The starting design is a helical minibinder of 76 residues, set against a DUF4054 domain-containing protein from Oscillospiraceae.

Target sequence: MSLKNVTDRFLMLSGLGESDLKRWTPLCRDSLEYIESRLKNKDNSNENVCRISSAAAALAYYSYCLTTGTSGNPKRFKAGDIEIEQDYTQLTESAKALWLCEKEKISDLLKEEGFYFGRIIT

Starting binder sequence: HSELLSYGEQKAVIRFFLRVRRRLKGFGFKDEEIDELRLRIYERVLEKVLGKEVDEDELFVITYQTIAEVIDEFEN

Predicted complex (target, then binder):
Amino acid sequence: MSLKNVTDRFLMLSGLGESDLKRWTPLCRDSLEYIESRLKNKDNSNENVCRISSAAAALAYYSYCLTTGTSGNPKRFKAGDIEIEQDYTQLTESAKALWLCEKEKISDLLKEEGFYFGRIIT
Amino acid sequence: HSELLSYGEQKAVIRFFLRVRRRLKGFGFKDEEIDELRLRIYERVLEKVLGKEVDEDELFVITYQTIAEVIDEFEN
């Protein structure tokens, strides 16, 4: 799979420019490599390559939203900036929903999950 | 703490720490700094996932978020 397809889509999702790729290409690469490690097969049709690249970009974008929200320190914004904090929350929720949607679209290509970390105390 | 994890969970954590180490080297940290930061990241990730059902996808995301948090704290 081509990292270029992932970074191109990541820029579209994030609204960032190519000047930002030096900083964010490593995240896109890690996201693609993670998904590739989860694939059942190396044999990928053009349609499957497109779905895989789209899912990797969505994962990278979700991770990006969480990372920028953390560094932005939204709790210290003034009253006029409350809308900005709500915007980050809505963007993060939308990014998560997109990732989950894209993951579902490639679920037939992915290995079965074999474990979970942690445990819910109920 | 590690006594609460299955063998498969322990192996998955090791794989994630190899990714963490690679990422920290990419930021230019020295080996000694990496060893310290790695432990902080590990402890923080465990705190975030303990008591939850977290699959490998969400662990990937939490790990990346935690790396960003710990680096920011270290540089302050």

The binder's third helix lies across the target's helices. On it, F60 rests against target D30, S31, Y34 and L59, V61 meets target Y62 and L66, and D57 hydrogen-bonds to target Y34 while forming salt bridges with R38 and K103. From the first helix, binder R22 and R23 pair with target D30, and the binder loop around V54 runs beside the target loop bearing Y116 and F117. All structures and binding effects described here are computed estimates that only experiment could confirm. Mutations always refer to the binder.

It would seem from the model that E58R leaves affinity for the target lower. E58 has no steady target contact, yet with arginine there the binder cannot be placed reliably. The contacts do not explain this, although the reversal of charge may matter.

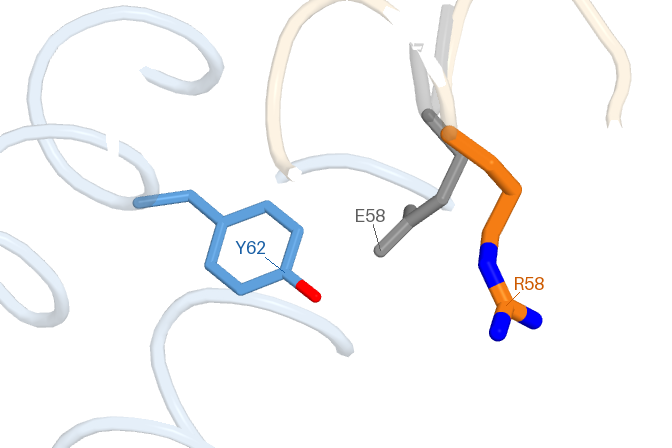
E58R near target Y62, with the old side chain in gray, the new one in orange and target residues in blue. In every panel, a dashed line is a polar contact in that particular model; the text counts only contacts that most of the models share.

By the model's reckoning, the V49M/E58K variant is a weaker binder than the starting design. V49 only grazes target F117 and G118, and no dependable pose emerges to show where methionine would go. The shared feature with the previous design is a positive charge at position 58.

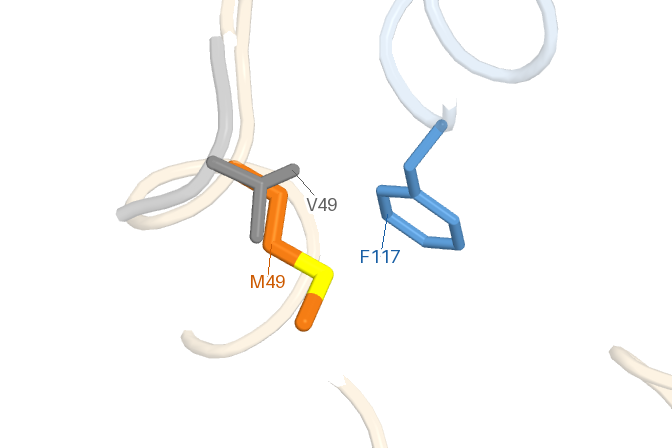
V49M beside target F117.

E53P/E58Q/F60S makes predicted binding weaker, and the pose is again uncertain. Binder E53 originally leans on target Y116, and proline restricts the backbone there. Serine is much too small to cover the surface that F60 occupies, a plausible cost, though position 58 also loses its charge.

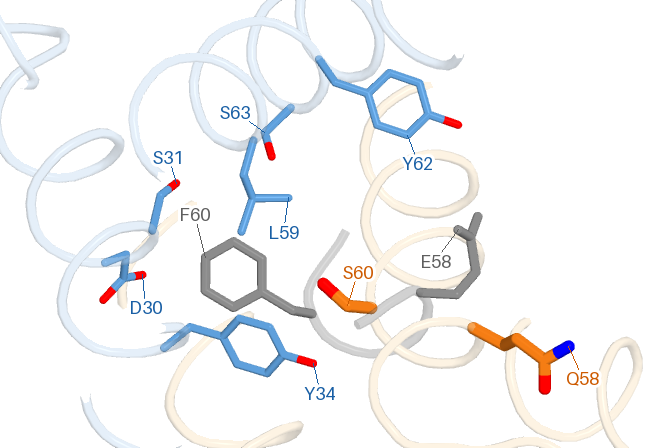
F60S and E58Q with target D30, S31, Y34, L59, Y62 and S63.

With A12V/E56H/D57T, the binder is expected to hold the target less firmly. In the starting design, A12 touches target F117 and E56 touches target Y34; the variant has no reliable pose. Threonine lacks the charge with which D57 engages target R38 and K103, which may account for part of the decline.

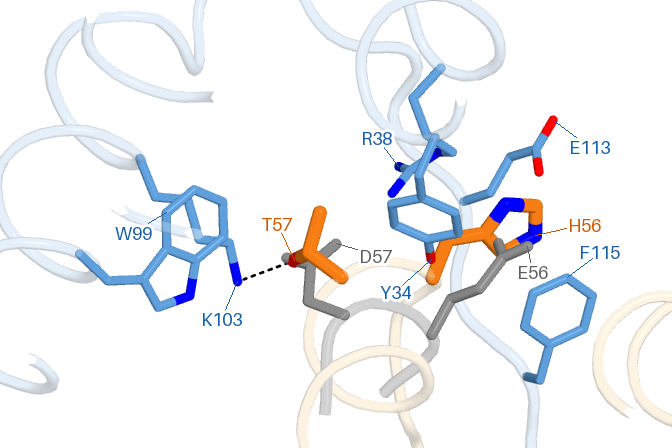
D57T and E56H with target Y34, R38, W99, K103, E113 and F115.

The binder bearing G26A is predicted to stick to the target about as well as the starting design. The added methyl group reaches target P26, where glycine made no steady contact, but binder A12 leaves target F117 and binder E69 stops resting on T70. These changes may offset each other, and the mutation is not kept.

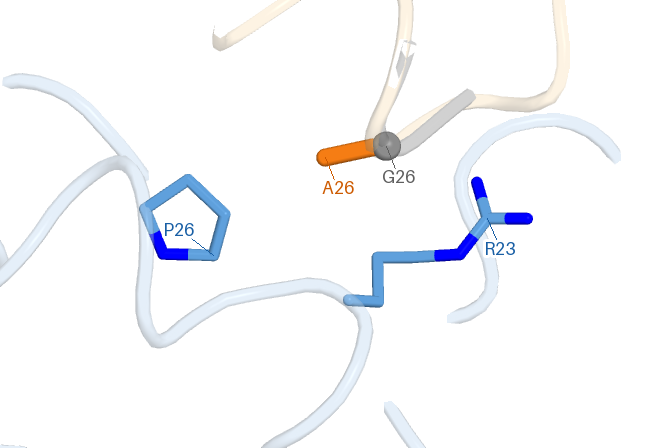
G26A beside target R23 and P26, with the old binder laid onto the new pose.

It would seem that V61L/A68G leaves computed affinity much higher. Leucine keeps valine's contacts with target Y62 and L66 and extends to target L59, suggesting a better fit in this hydrophobic patch. Where A68 pressed on target T67, glycine only brushes T67, T70 and S71, perhaps letting the helix settle more comfortably. Binder F27 also gains contact with target W24. The credit cannot be divided, and both mutations carry forward in what is now the best design so far.

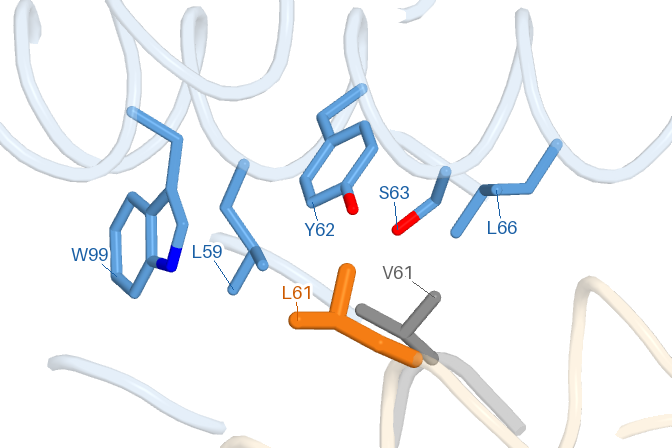
V61L among target L59, Y62, S63, L66 and W99.

By the model's reckoning, F27G/L61A/E75V is a far weaker binder than the best design so far. Glycine gives up the contacts of F27 with target R23 and W24, alanine at 61 reaches only target Y62, and valine cannot keep the salt bridge from E75 to target R76. Binder R23 also loses target P26 and D30. Any of these losses could contribute.

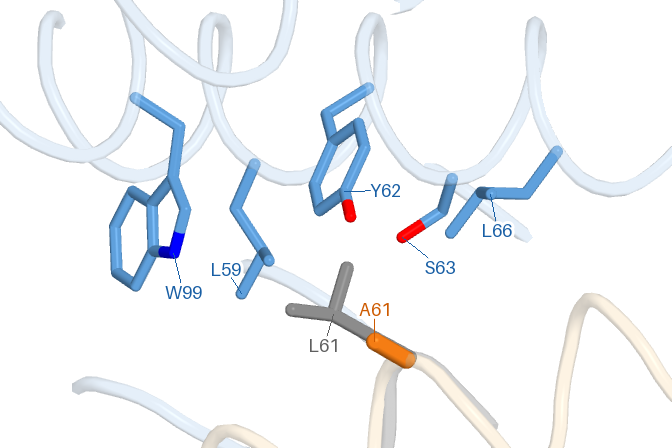
L61A with target L59, Y62, S63, L66 and W99.

V49M/G68L/D72E makes binding weaker in the prediction. Methionine touches target F117 much as valine does. Leucine at 68 now lies against target T67, while E72 loses the contacts of D72 with target T70 and S71. Binder F27 also comes away from target R23 and W24, so bulk at 68 may be displacing the binder.

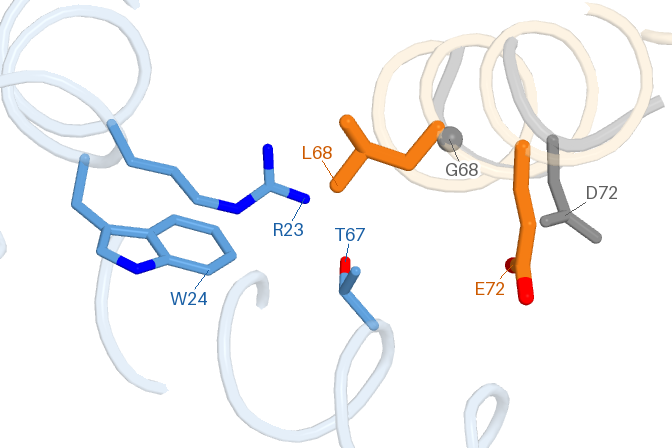
G68L and D72E with target R23, W24 and T67, the old binder being laid onto the new pose.

With D55E/D57E/L61I, the modelled binder holds the target less firmly. Position 55 stays at the fringe of the interface. The longer E57 retains the salt bridge to target K103 and gains a hydrogen bond to W99, but loses R38 and part of its hold on Y34. Isoleucine at 61 no longer reaches target L59. Side-chain shape thus appears to matter even when charge and hydrophobicity are conserved.

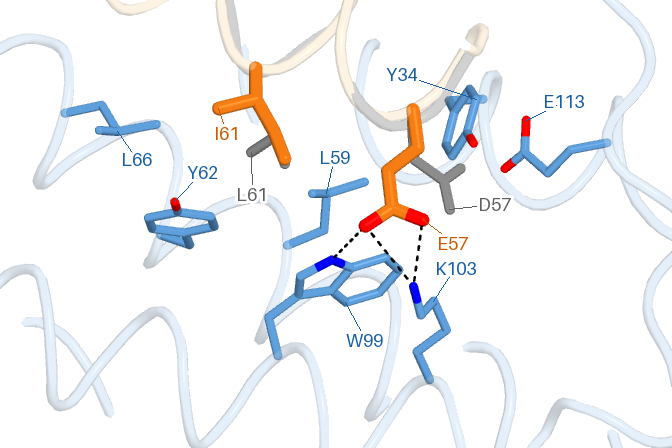
D57E and L61I with target Y34, L59, Y62, L66, W99, K103 and E113.

The binder bearing E53K/L61V/G68A is expected to stick far worse than the best design so far. Lysine rests on target Y116 as glutamate did, while the other mutations restore the starting residues: V61 falls short of target L59, and A68 presses on T67 again. Binder R23 loses its salt bridge to target D30, and binder K52 its backbone bond to G118. This supports the value of L61 and G68 together, though the charge reversal at 53 may contribute.

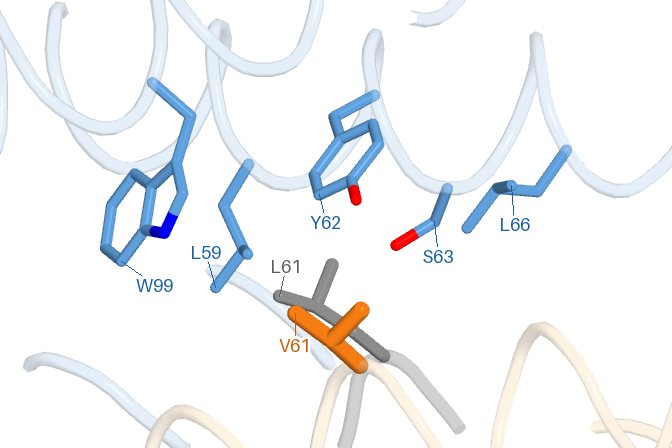
L61V with target L59, Y62, S63, L66 and W99.

It would seem that V49L/K52H/E56D leaves predicted affinity about where it was. Leucine slips off target F117 and just grazes G118. Histidine preserves the hydrogen bond of K52 to target G118, understandably for a bond between backbones. D56 stays on target Y34 and trades F115 for Y116, hydrogen-bonding to both tyrosines. None of the mutations is retained.

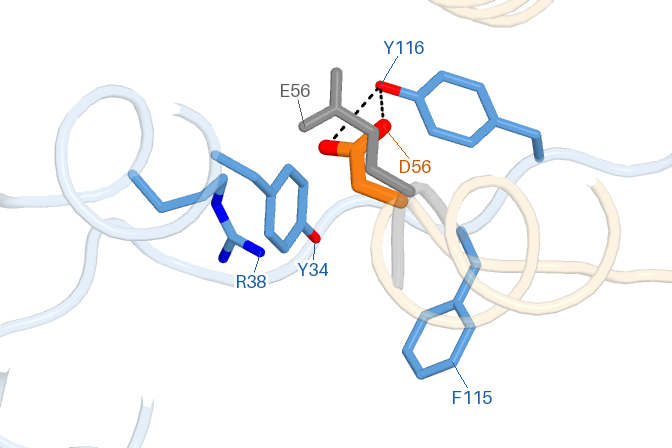
E56D with target Y34, R38, F115 and Y116.

By the model's reckoning, E9D/E56I/G68D binds far more weakly than the best design so far, with no trustworthy pose. Shortening E9 may withdraw it from target F117, and isoleucine replaces a polar side chain lying against target Y34 and F115. Aspartate also brings bulk and charge to position 68, where space beside target T67 seems limited.

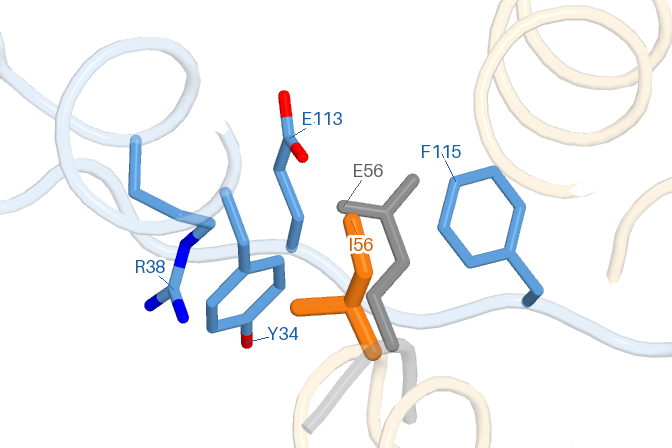
E56I with target Y34, R38, E113 and F115.

F60V/E69Q makes computed binding much weaker and leaves the pose unresolved. E69 bonds to target T70 through a backbone hydrogen bond, which glutamine could in principle keep. The likelier cause is the loss of the F60 ring, since valine, although hydrophobic, could hardly span target D30, S31, Y34 and L59.

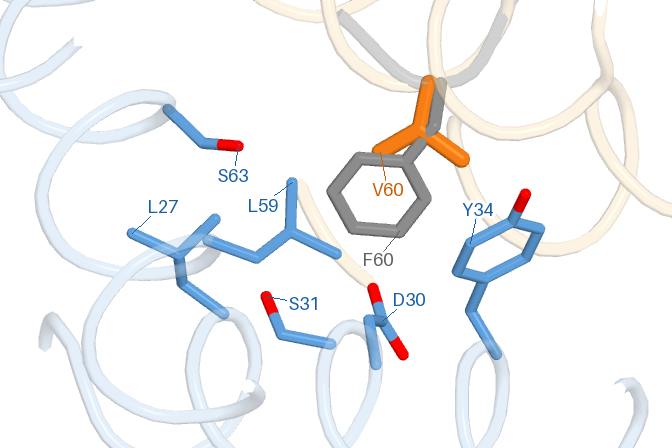
F60V with target L27, D30, S31, Y34, L59 and S63.

With G8D, the binder is predicted to hold the target more firmly. Glycine has no steady contact here, whereas aspartate lies against target F115, and binder D55 regains contact with target Y116. Better packing on this loop, or a steadier first helix once glycine is replaced, could explain the gain. G8D joins the best design so far.

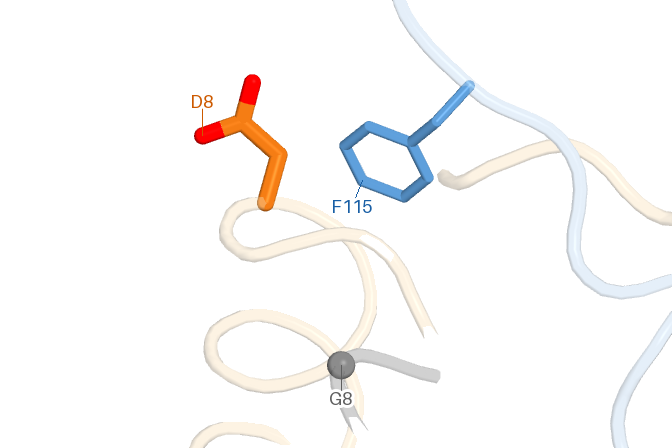
G8D beside target F115, with the old binder laid onto the new pose.

The binder bearing F27L/E56N/L59R sticks, in the model, about as well as the best design so far. Leucine preserves the contacts of F27 with target R23, W24 and F77, and N56 stays on target Y34 while exchanging F115 for R38. Binder R59 moves from target F117 to Y116 and T122. The first helix likewise trades target F115 and F117 for I120 and I121, suggesting that the target loop can be held in more than one way. These mutations are set aside.

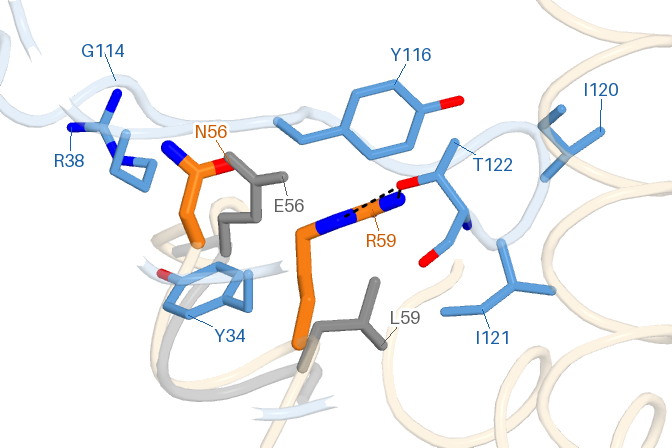
E56N and L59R with target Y34, R38, G114, Y116, I120, I121 and T122.

It would seem that Q10R/D55S/D72N leaves modelled affinity higher. Position 10 has no steady contact before or after, and N72 loses the contact of D72 with target P74. S55 leaves target Y116 for F115 and hydrogen-bonds to E113, an acidic residue that plausibly suits serine better than aspartate. Binder E9 gains a bond to the backbone of target F117 as binder V54 loses one. No mutation is isolated, and all three are carried forward.

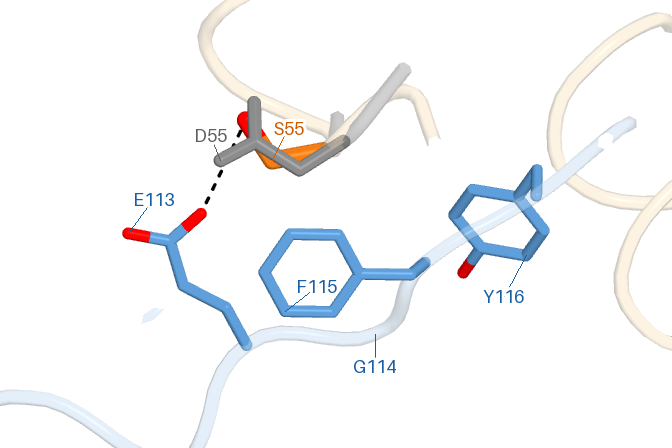
D55S with target E113, G114, F115 and Y116.

By the model's reckoning, L50Y/F60D/L61W is a much weaker binder than the best design so far, and its placement is uncertain. Tyrosine enlarges a residue resting on target I120 and T122. Aspartate removes the F60 ring and would put a negative charge near target D30, while tryptophan may overfill the site between target L59, Y62 and L66.

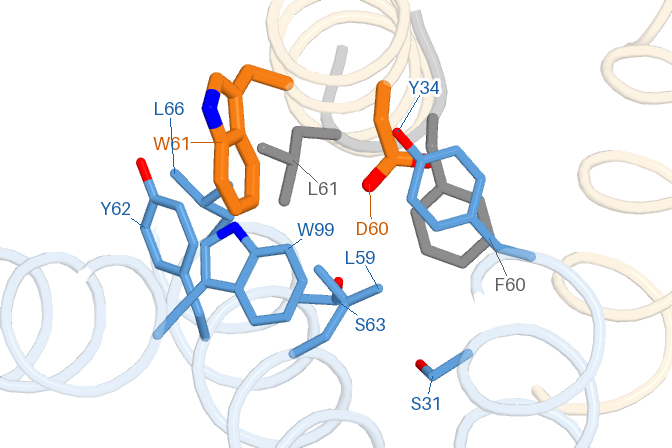
L61W and F60D with target S31, Y34, L59, Y62, S63, L66 and W99.

R23L/G26A/L59F makes predicted binding much stronger. Binder L23 keeps contact with target W24, a good hydrophobic partner, while giving up arginine's contact with target L27 and its bond to the backbone of target R23. A26 now touches target R23 and P26. Binder F59 covers both target Y116 and F117, where leucine met only F117, and binder E56 and D57 gain contacts with target G114 and E113, respectively. G26A alone changed little earlier, so the gain may come from the other mutations or from the combination. All three are kept.

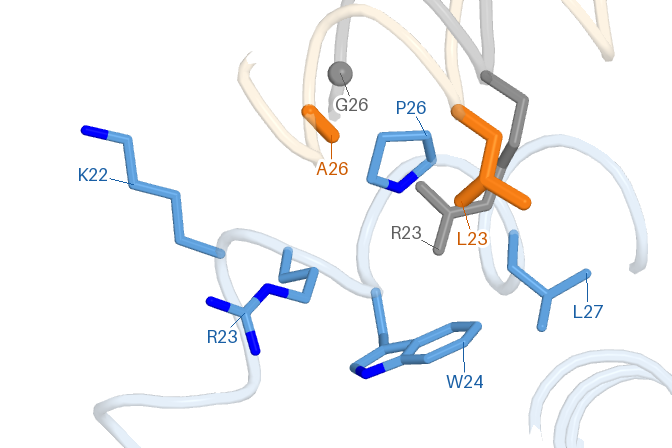
R23L and G26A with target K22, R23, W24, P26 and L27.

This design is the best overall, with a confidently modelled interface and far stronger predicted binding than the start. It carries G8D/Q10R/R23L/G26A/D55S/L59F/V61L/A68G/D72N.

Final binder sequence: HSELLSYDERKAVIRFFLRVRRLLKAFGFKDEEIDELRLRIYERVLEKVLGKEVSEDEFFLITYQTIGEVINEFEN

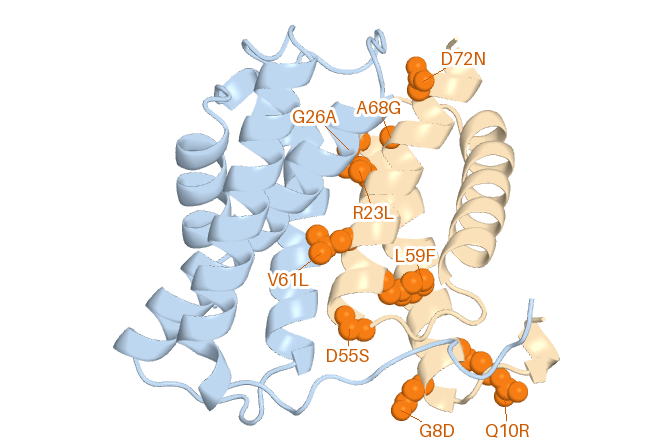
The final complex, with the target in pale blue, the binder in pale orange and side chains that differ from the start as orange spheres.

The predictions favor a binder anchored by its third helix, with phenylalanine at 60 against target Y34 and L59, leucine at 61 reaching target L59, Y62 and L66, aspartate at 57 pairing with target R38 and K103, and glycine at 68 beside target T67. Around this core they favor hydrophobic residues at 23 and 27 against target W24, alanine at 26, and an aromatic ring at 59 against target Y116 and F117. Serine at 55 appears to suit target E113, position 56 accepts glutamate, aspartate or asparagine, and aspartate is preferred to glycine at 8.

The changes to avoid, on the same predictions, are shrinking F60, altering the size or branching of L61, replacing D57, adding a side chain at 68, stripping the one at 27 and placing a positive charge at 58. Most of these preferences are inferred from mutations made in groups, so they are firmer as a pattern than at any single position.